# Side-chain edits in a minibinder against a bacterial antitoxin

The target was an antitoxin from Gammaproteobacteria.

Target sequence: MGFWDNVGKLAKAGAQAGAKMASDTYGDMKEAQADAARKSDDQLARTIANRSGGTWAIGAARQELKSRGYSDDAIQSLVNRHR

Starting binder sequence: SSLKEKLEELEKKDPEEGKIAKEALKDAVTIAIIAEESAEVAIELFRTLLEENREKYTKKTYELLLEFIEKNIKDKETRKKLIELLKKYQ

This is the structural model for those sequences.
């Protein structure tokens, strides 16, 4: 019930109101972003290769590598080193 | 009918498929919120979501995600890119 109320609010009120409504999943994602920022390139590649920590951790790790200047091909090369 | 009604109908017909779709829509809400902060981050998270659930998501899940994105992602460029990702993974 709360979830669907929050979807309706997102559609009508915009992202700021929506941010309050998604606290548990959104909080998990923000933590994954913060954790990724603290990791080395090798640790990030390992997170992706091993699928450690679930979807948000994997996605945050890839986005962090992109923000550090790695292309998609370079990220894949790093990930492949850990497979 | 609404996304809520479509999901409820799916849950009645196939509880396991409905559970998958419900979790996908919960994750999509988070992505929509992130998209307001950074389109680039939201797009990468969505790509990862689709990749990690490639073998789990069904045709109905993709249909519900498409409707969610069309109705709830306000920025035209971001919406277009998220739809492109959906088509790639269908």

All structures and binding changes were computed rather than measured, and reflect how a prediction model judged each variant's interface.

## V41F

In the starting design, which served as the first template, V41 on helix 3 rested against the target's Q63. With phenylalanine in its place, the binder was predicted to bind far more tightly.

The ring kept Q63 and also reached target residues M29, W56, G59 and A60. It probably filled a hollow that valine was too short to occupy, with the small G59 and A60 leaving room for an aromatic face. Binder helix 2 also changed its contacts, I33 gaining the target's M21 and A22 while D27 and I31 left its W56. This variant became the template.

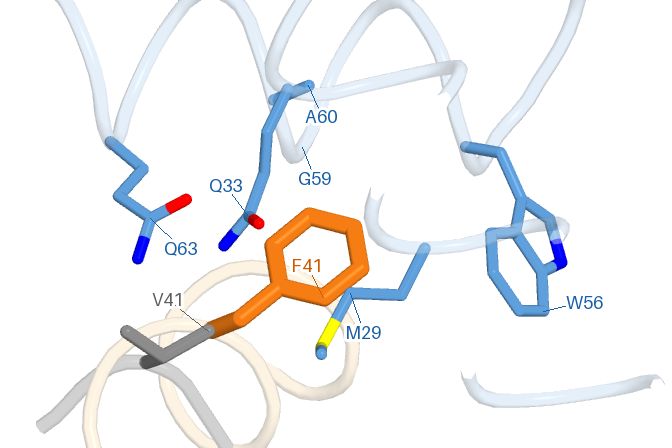
V41F among target residues M29, Q33, W56, G59, A60 and Q63, with the old side chain gray, the new one orange and the target's residues blue. Only one of the repeated predictions is pictured each time, with dashes for its possible hydrogen bonds; the discussion ignores those that don't recur across predictions.

## K4Y and E36W

Binder K4, on helix 1, lay against the target's W4, while E36, on helix 2, only grazed the target's Y26. With K4Y and E36W, the modelled binder appeared to hold the target less tightly.

Each new ring had the same partner as the residue it replaced, and W36 remained marginal. The added aromatic surface probably found little to cover, although the loss could not be assigned to either edit. Neither was kept.

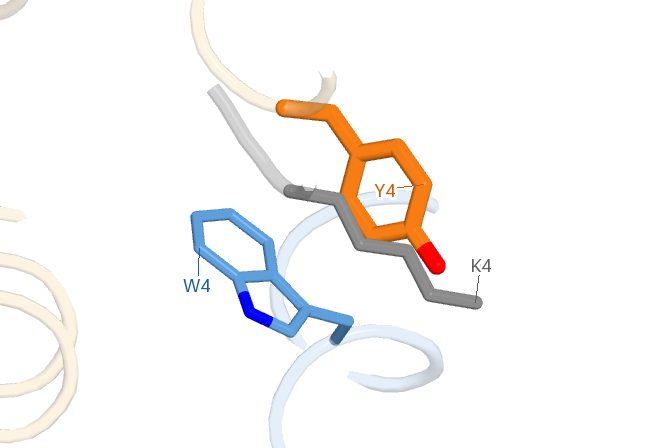
K4Y beside the target's W4.

## L3N and I33E

Binder L3, on helix 1, touched the target's W4. I33, on helix 2, sat among target residues M21, A22, T25 and Y26, with a backbone hydrogen bond to the last. With L3N and I33E, the predicted association deteriorated.

N3 had no lasting contact, and E33 made only a hydrogen bond to the target's T25. Both edits exchanged nonpolar packing for polar groups that are costly to withdraw from water, so either could have contributed. The template stood.

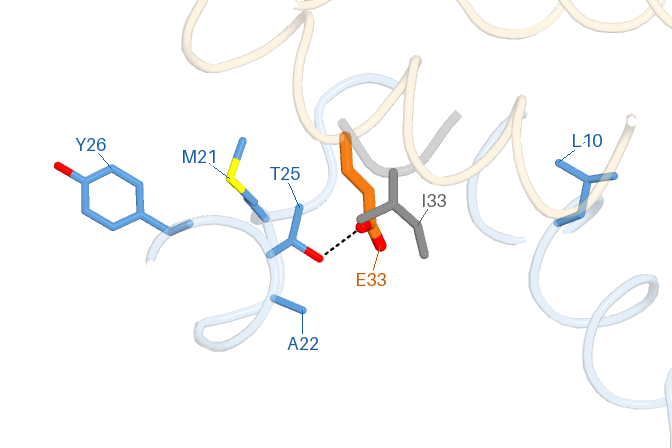
I33E with target residues L10, M21, A22, T25 and Y26.

## F41A and E52R

On binder helix 3, F41 occupied the hollow by the target's M29 and W56, and E52 was hydrogen-bonded to the target's T55. Once F41A and E52R were made, the binder was expected to grip far more loosely than the template.

The variant could not be placed reliably on the target. Removal of the ring and reversal of the charge were both plausible causes, and the pair was discarded.

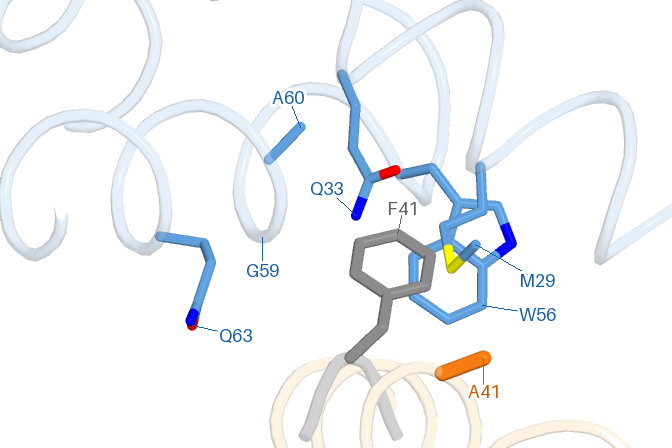
F41A with target residues M29, Q33, W56, G59, A60 and Q63.

## K4E

This edit reversed the charge of binder K4, on helix 1 against the target's W4. Its computed effect was to leave binding about as it was.

Glutamate still lay against W4, suggesting that the contact relied on the side chain's methylene groups more than on its charged tip. The template kept lysine.

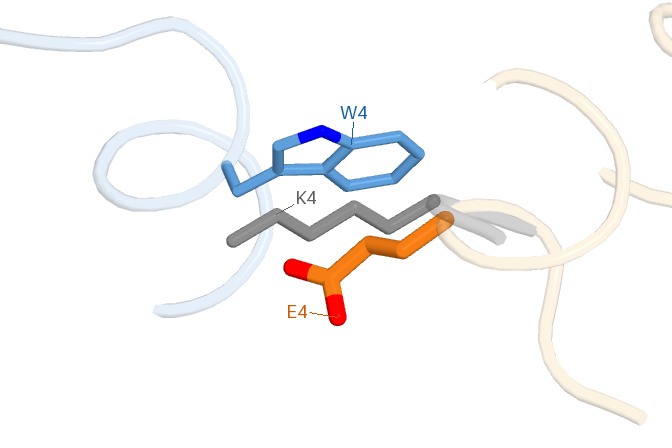
K4E beside the target's W4.

## F41R

Arginine replaced binder F41, whose ring touched target residues M29, W56, G59, A60 and Q63. Following this edit, predicted binding was greatly reduced.

R41 merely brushed the target's Q33 and Q63, and the binder shifted, its I33 losing the target's M21, A22 and T25. A charged group was probably ill suited to this largely nonpolar hollow, despite arginine's length. The edit was dropped.

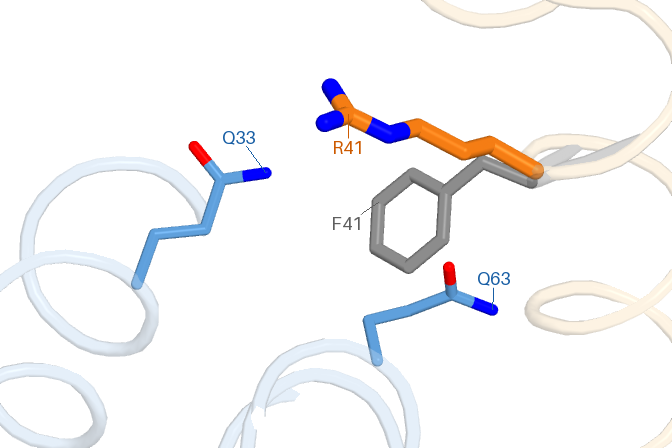
F41R near target residues Q33 and Q63, with the old binder laid onto the new pose.

## K4R

Binder K4, next to the target's W4, was exchanged for arginine, preserving its positive charge. The variant was predicted to be on par with the template.

R4 maintained the contact. Arginine can stack on tryptophan, but it offered no evident advantage here and was not carried forward.

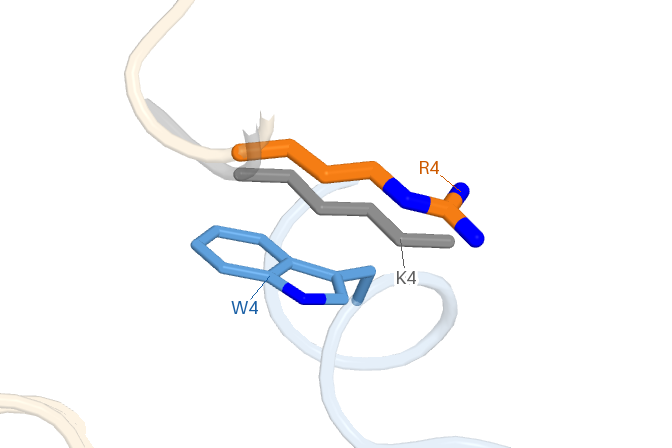
K4R beside the target's W4.

## I34Y and T48Y

Binder I34, on helix 2, touched the target's T25 and W56, and T48, on helix 3, touched the target's T55 and I58. With tyrosine at both positions, the binder appeared in the prediction to bind far less tightly.

No dependable bound arrangement emerged. One or both rings may have been too large for sites that had held compact, branched side chains. The template was unchanged.

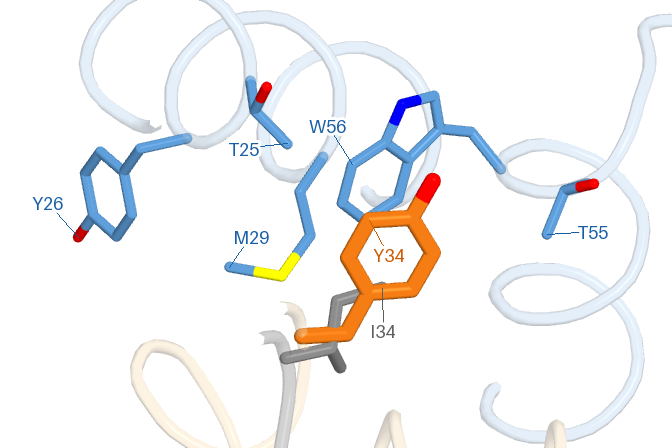
I34Y with target residues T25, Y26, M29, T55 and W56.

## E52K

Binder E52, on helix 3, leaned on the target's T55 and formed a hydrogen bond with it. With E52K, the modelled association deteriorated sharply.

The complex was too uncertain for its contacts to be read. Lysine cannot accept a hydrogen bond as glutamate does, and it may also have been repelled by the target's R51, the salt-bridge partner of E52 in the starting design. Glutamate was retained.

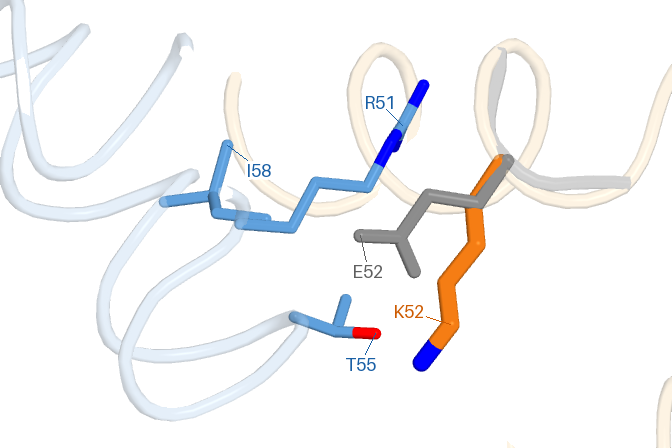
E52K with target residues R51, T55 and I58, the variant laid onto the earlier design's pose.

## T30W

Binder T30, on helix 2, rested on the target's W56. Once it became tryptophan, the binder was expected to grip the target much more loosely.

The prediction settled on no convincing placement. The likeliest explanation was that the double ring needed more room than lay between helix 2 and the target. The edit was set aside.

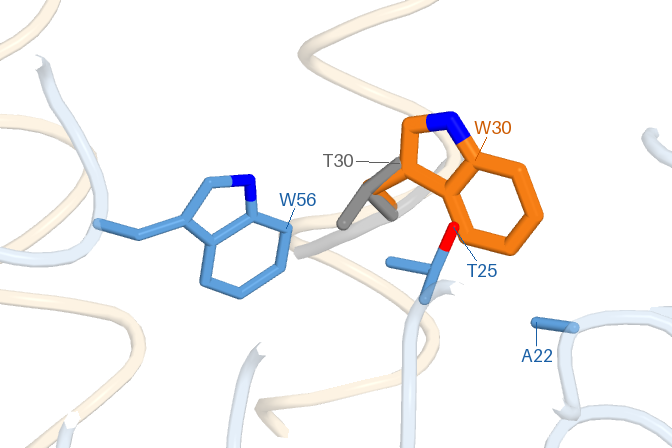
T30W with target residues A22, T25 and W56.

## T30H

The same binder threonine, against the target's W56, was next replaced by histidine. This left predicted binding essentially as it was.

H30 kept W56 and added the target's M21, while binder I33 lost its backbone hydrogen bond to the target's Y26. Gains and losses may have cancelled, and the site evidently had room for a ring smaller than tryptophan's. The template kept threonine.

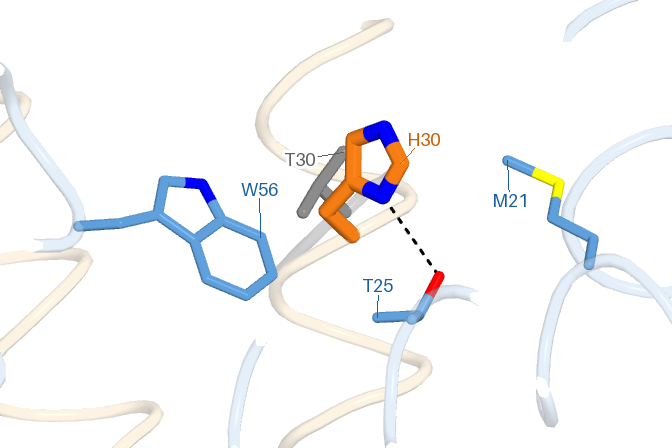
T30H with target residues M21, T25 and W56.

## V29L and E37K

On binder helix 2, V29 touched the target's F3 and L10, while E37 lay against the target's Y26 and M29 and formed a salt bridge with its K30. Following V29L and E37K, predicted binding was enhanced.

L29 met target residues F3, N6, V7 and M21. K37 preserved the packing of the glutamate but lost the salt bridge. Leucine's longer reach may have outweighed that loss, although neither edit was tested alone. Both entered the template.

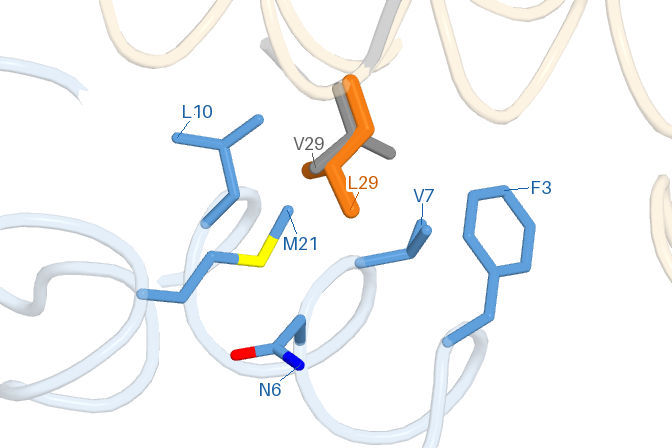
V29L with target residues F3, N6, V7, L10 and M21.

## F41P

Proline replaced binder F41, still seated among target residues M29, W56, G59, A60 and Q63. The variant was predicted to be a far looser binder than the new template.

Its position on the target was unresolved. Proline lacks both the aromatic ring and a backbone amide hydrogen, so it probably emptied the hollow and may also have disturbed helix 3. It was not kept.

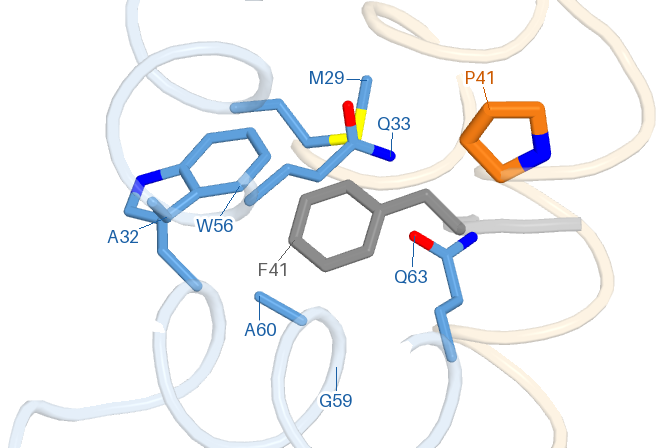
F41P with target residues including M29, W56, G59 and Q63.

## K4R with L29 and K37 present

Arginine was tried again in place of binder K4, which still touched the target's W4. With K4R, the modelled binder appeared to bind about as tightly as the template.

The contact with W4 persisted, again suggesting that the identity of the charged group mattered little. Lysine stayed.

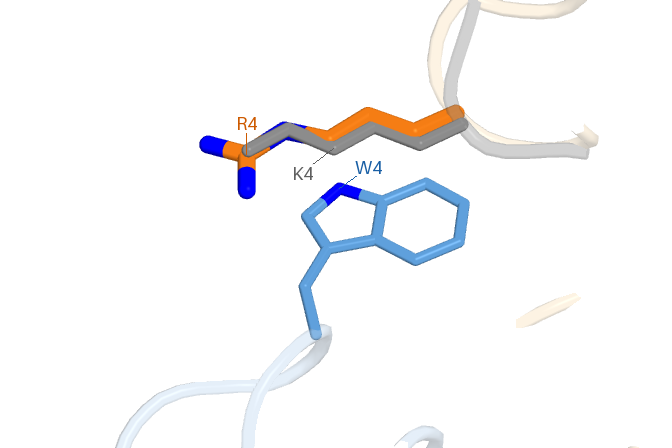
K4R next to the target's W4.

## F41L

Leucine, also hydrophobic, replaced binder F41 in the hollow by the target's M29 and W56. With this edit, the computed association deteriorated greatly.

L41 touched target residues M29, Q33 and Q63 but missed W56, G59 and A60. New contacts elsewhere, including those of binder K74 with the target's A11, did not compensate. The site apparently needed the length and flatness of the ring as well as its hydrophobicity, and F41 remained.

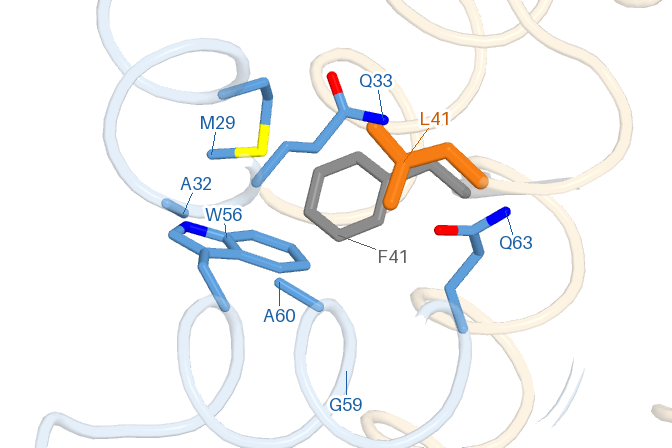
F41L with target residues including M29, Q33, W56 and Q63.

## T48I

Binder T48, on helix 3, lay against the target's T55 and I58. Once T48I was made, the binder was expected to grip more loosely than the template.

I48 kept both partners, but binder E44 lost its packing against the target's G59 and Q63, as did binder E52 against T55. The larger side chain may have eased the neighbouring helical turns away from the target. Threonine was retained.

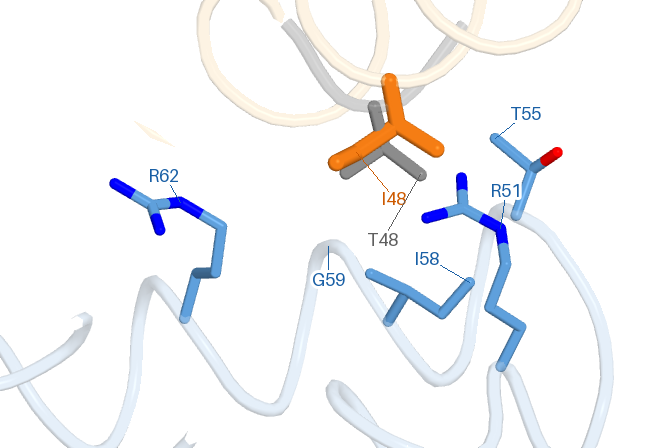
T48I with target residues R51, T55, I58, G59 and R62.

## I33K and F41V

Binder I33 sat among target residues A17, M21, A22, T25 and Y26, and binder F41 filled the hollow by the target's M29 and W56. The predicted effect of I33K and F41V together was to weaken binding severely.

No trustworthy complex was obtained. Placing a charge in one nonpolar patch while taking the ring from another probably harmed both, in unknown proportions. The template stood.

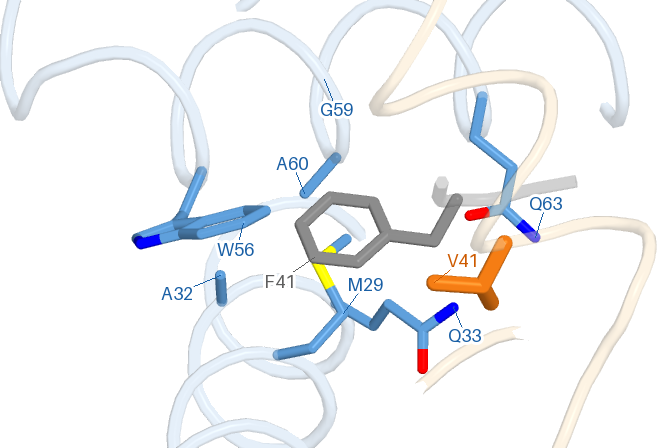
F41V with target residues including M29, W56, G59 and Q63.

## L49I

Binder L49, on helix 3, made only glancing contact with the target's T55. Following its replacement by isoleucine, predicted binding was enhanced.

I49 touched T55 just as lightly, so the contacts did not explain the gain. This variant became the template.

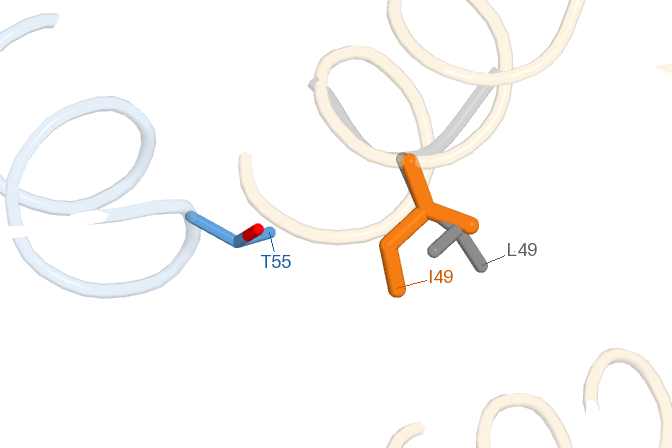
L49I near the target's T55.

## E40D and K71Q

Binder E40, on helix 3, skimmed the target's Q63, and K71, on helix 4, skimmed the target's A11. The variant carrying E40D and K71Q was predicted to be roughly level with the template.

D40 stayed at the fringe of Q63, and Q71 had no consistent partner. Both positions probably contributed little to the interface, and neither edit was adopted.

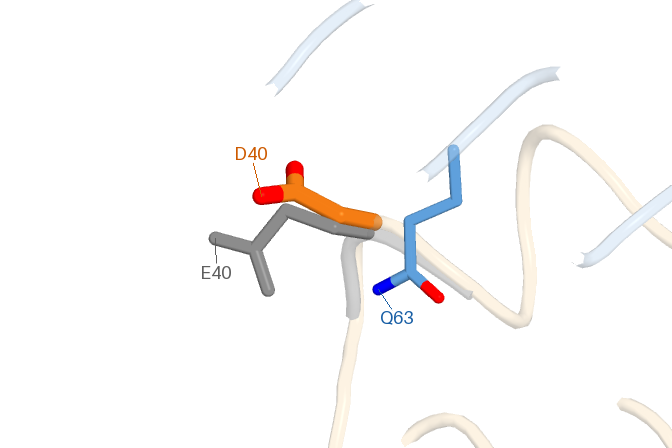
E40D near the target's Q63.

## The final design: V29L, E37K, V41F and L49I

The best design was the template established by L49I. It was predicted to bind far more tightly than the starting design, and its interface was modelled with confidence.

Final binder sequence: SSLKEKLEELEKKDPEEGKIAKEALKDALTIAIIAEKSAEFAIELFRTILEENREKYTKKTYELLLEFIEKNIKDKETRKKLIELLKKYQ

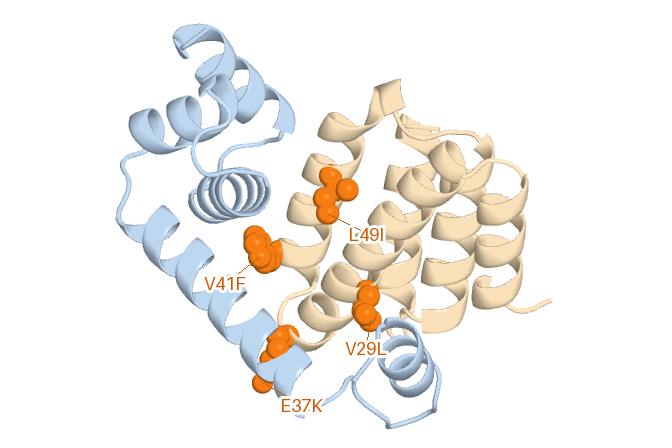
The whole final complex, with the target pale blue, the binder pale orange and the side chains that differ from the start as orange spheres.

## What this target wanted from a binder

Above all, the predictions favored phenylalanine at binder position 41, against target residues M29, W56, G59, A60 and Q63. Valine, leucine, arginine and proline were each far poorer. On helix 2 they favored nonpolar side chains at 29 and 33: leucine against the target's F3 and M21, and isoleucine against its M21, A22, T25 and Y26. The evidence there came from paired edits, since L29 arrived with K37, and both losing variants with a charge at 33 carried a second change.

Along binder helix 3, the predictions favored a compact threonine at 48, isoleucine over leucine at 49, and glutamate at 52, which in the final model paired with the target's R51 and T55. Binder E44 formed salt bridges with the target's R62 and K66 but was never varied. Position 4 accepted lysine, arginine or glutamate, and position 30 accepted threonine or histidine.

The predictions argued against a positive charge at binder position 52, tryptophan at 30 and added bulk at 48. Aromatic pairs at 4 and 36, or at 34 and 48, were also disfavored, suggesting that a ring helped only where the target offered a hollow to receive it.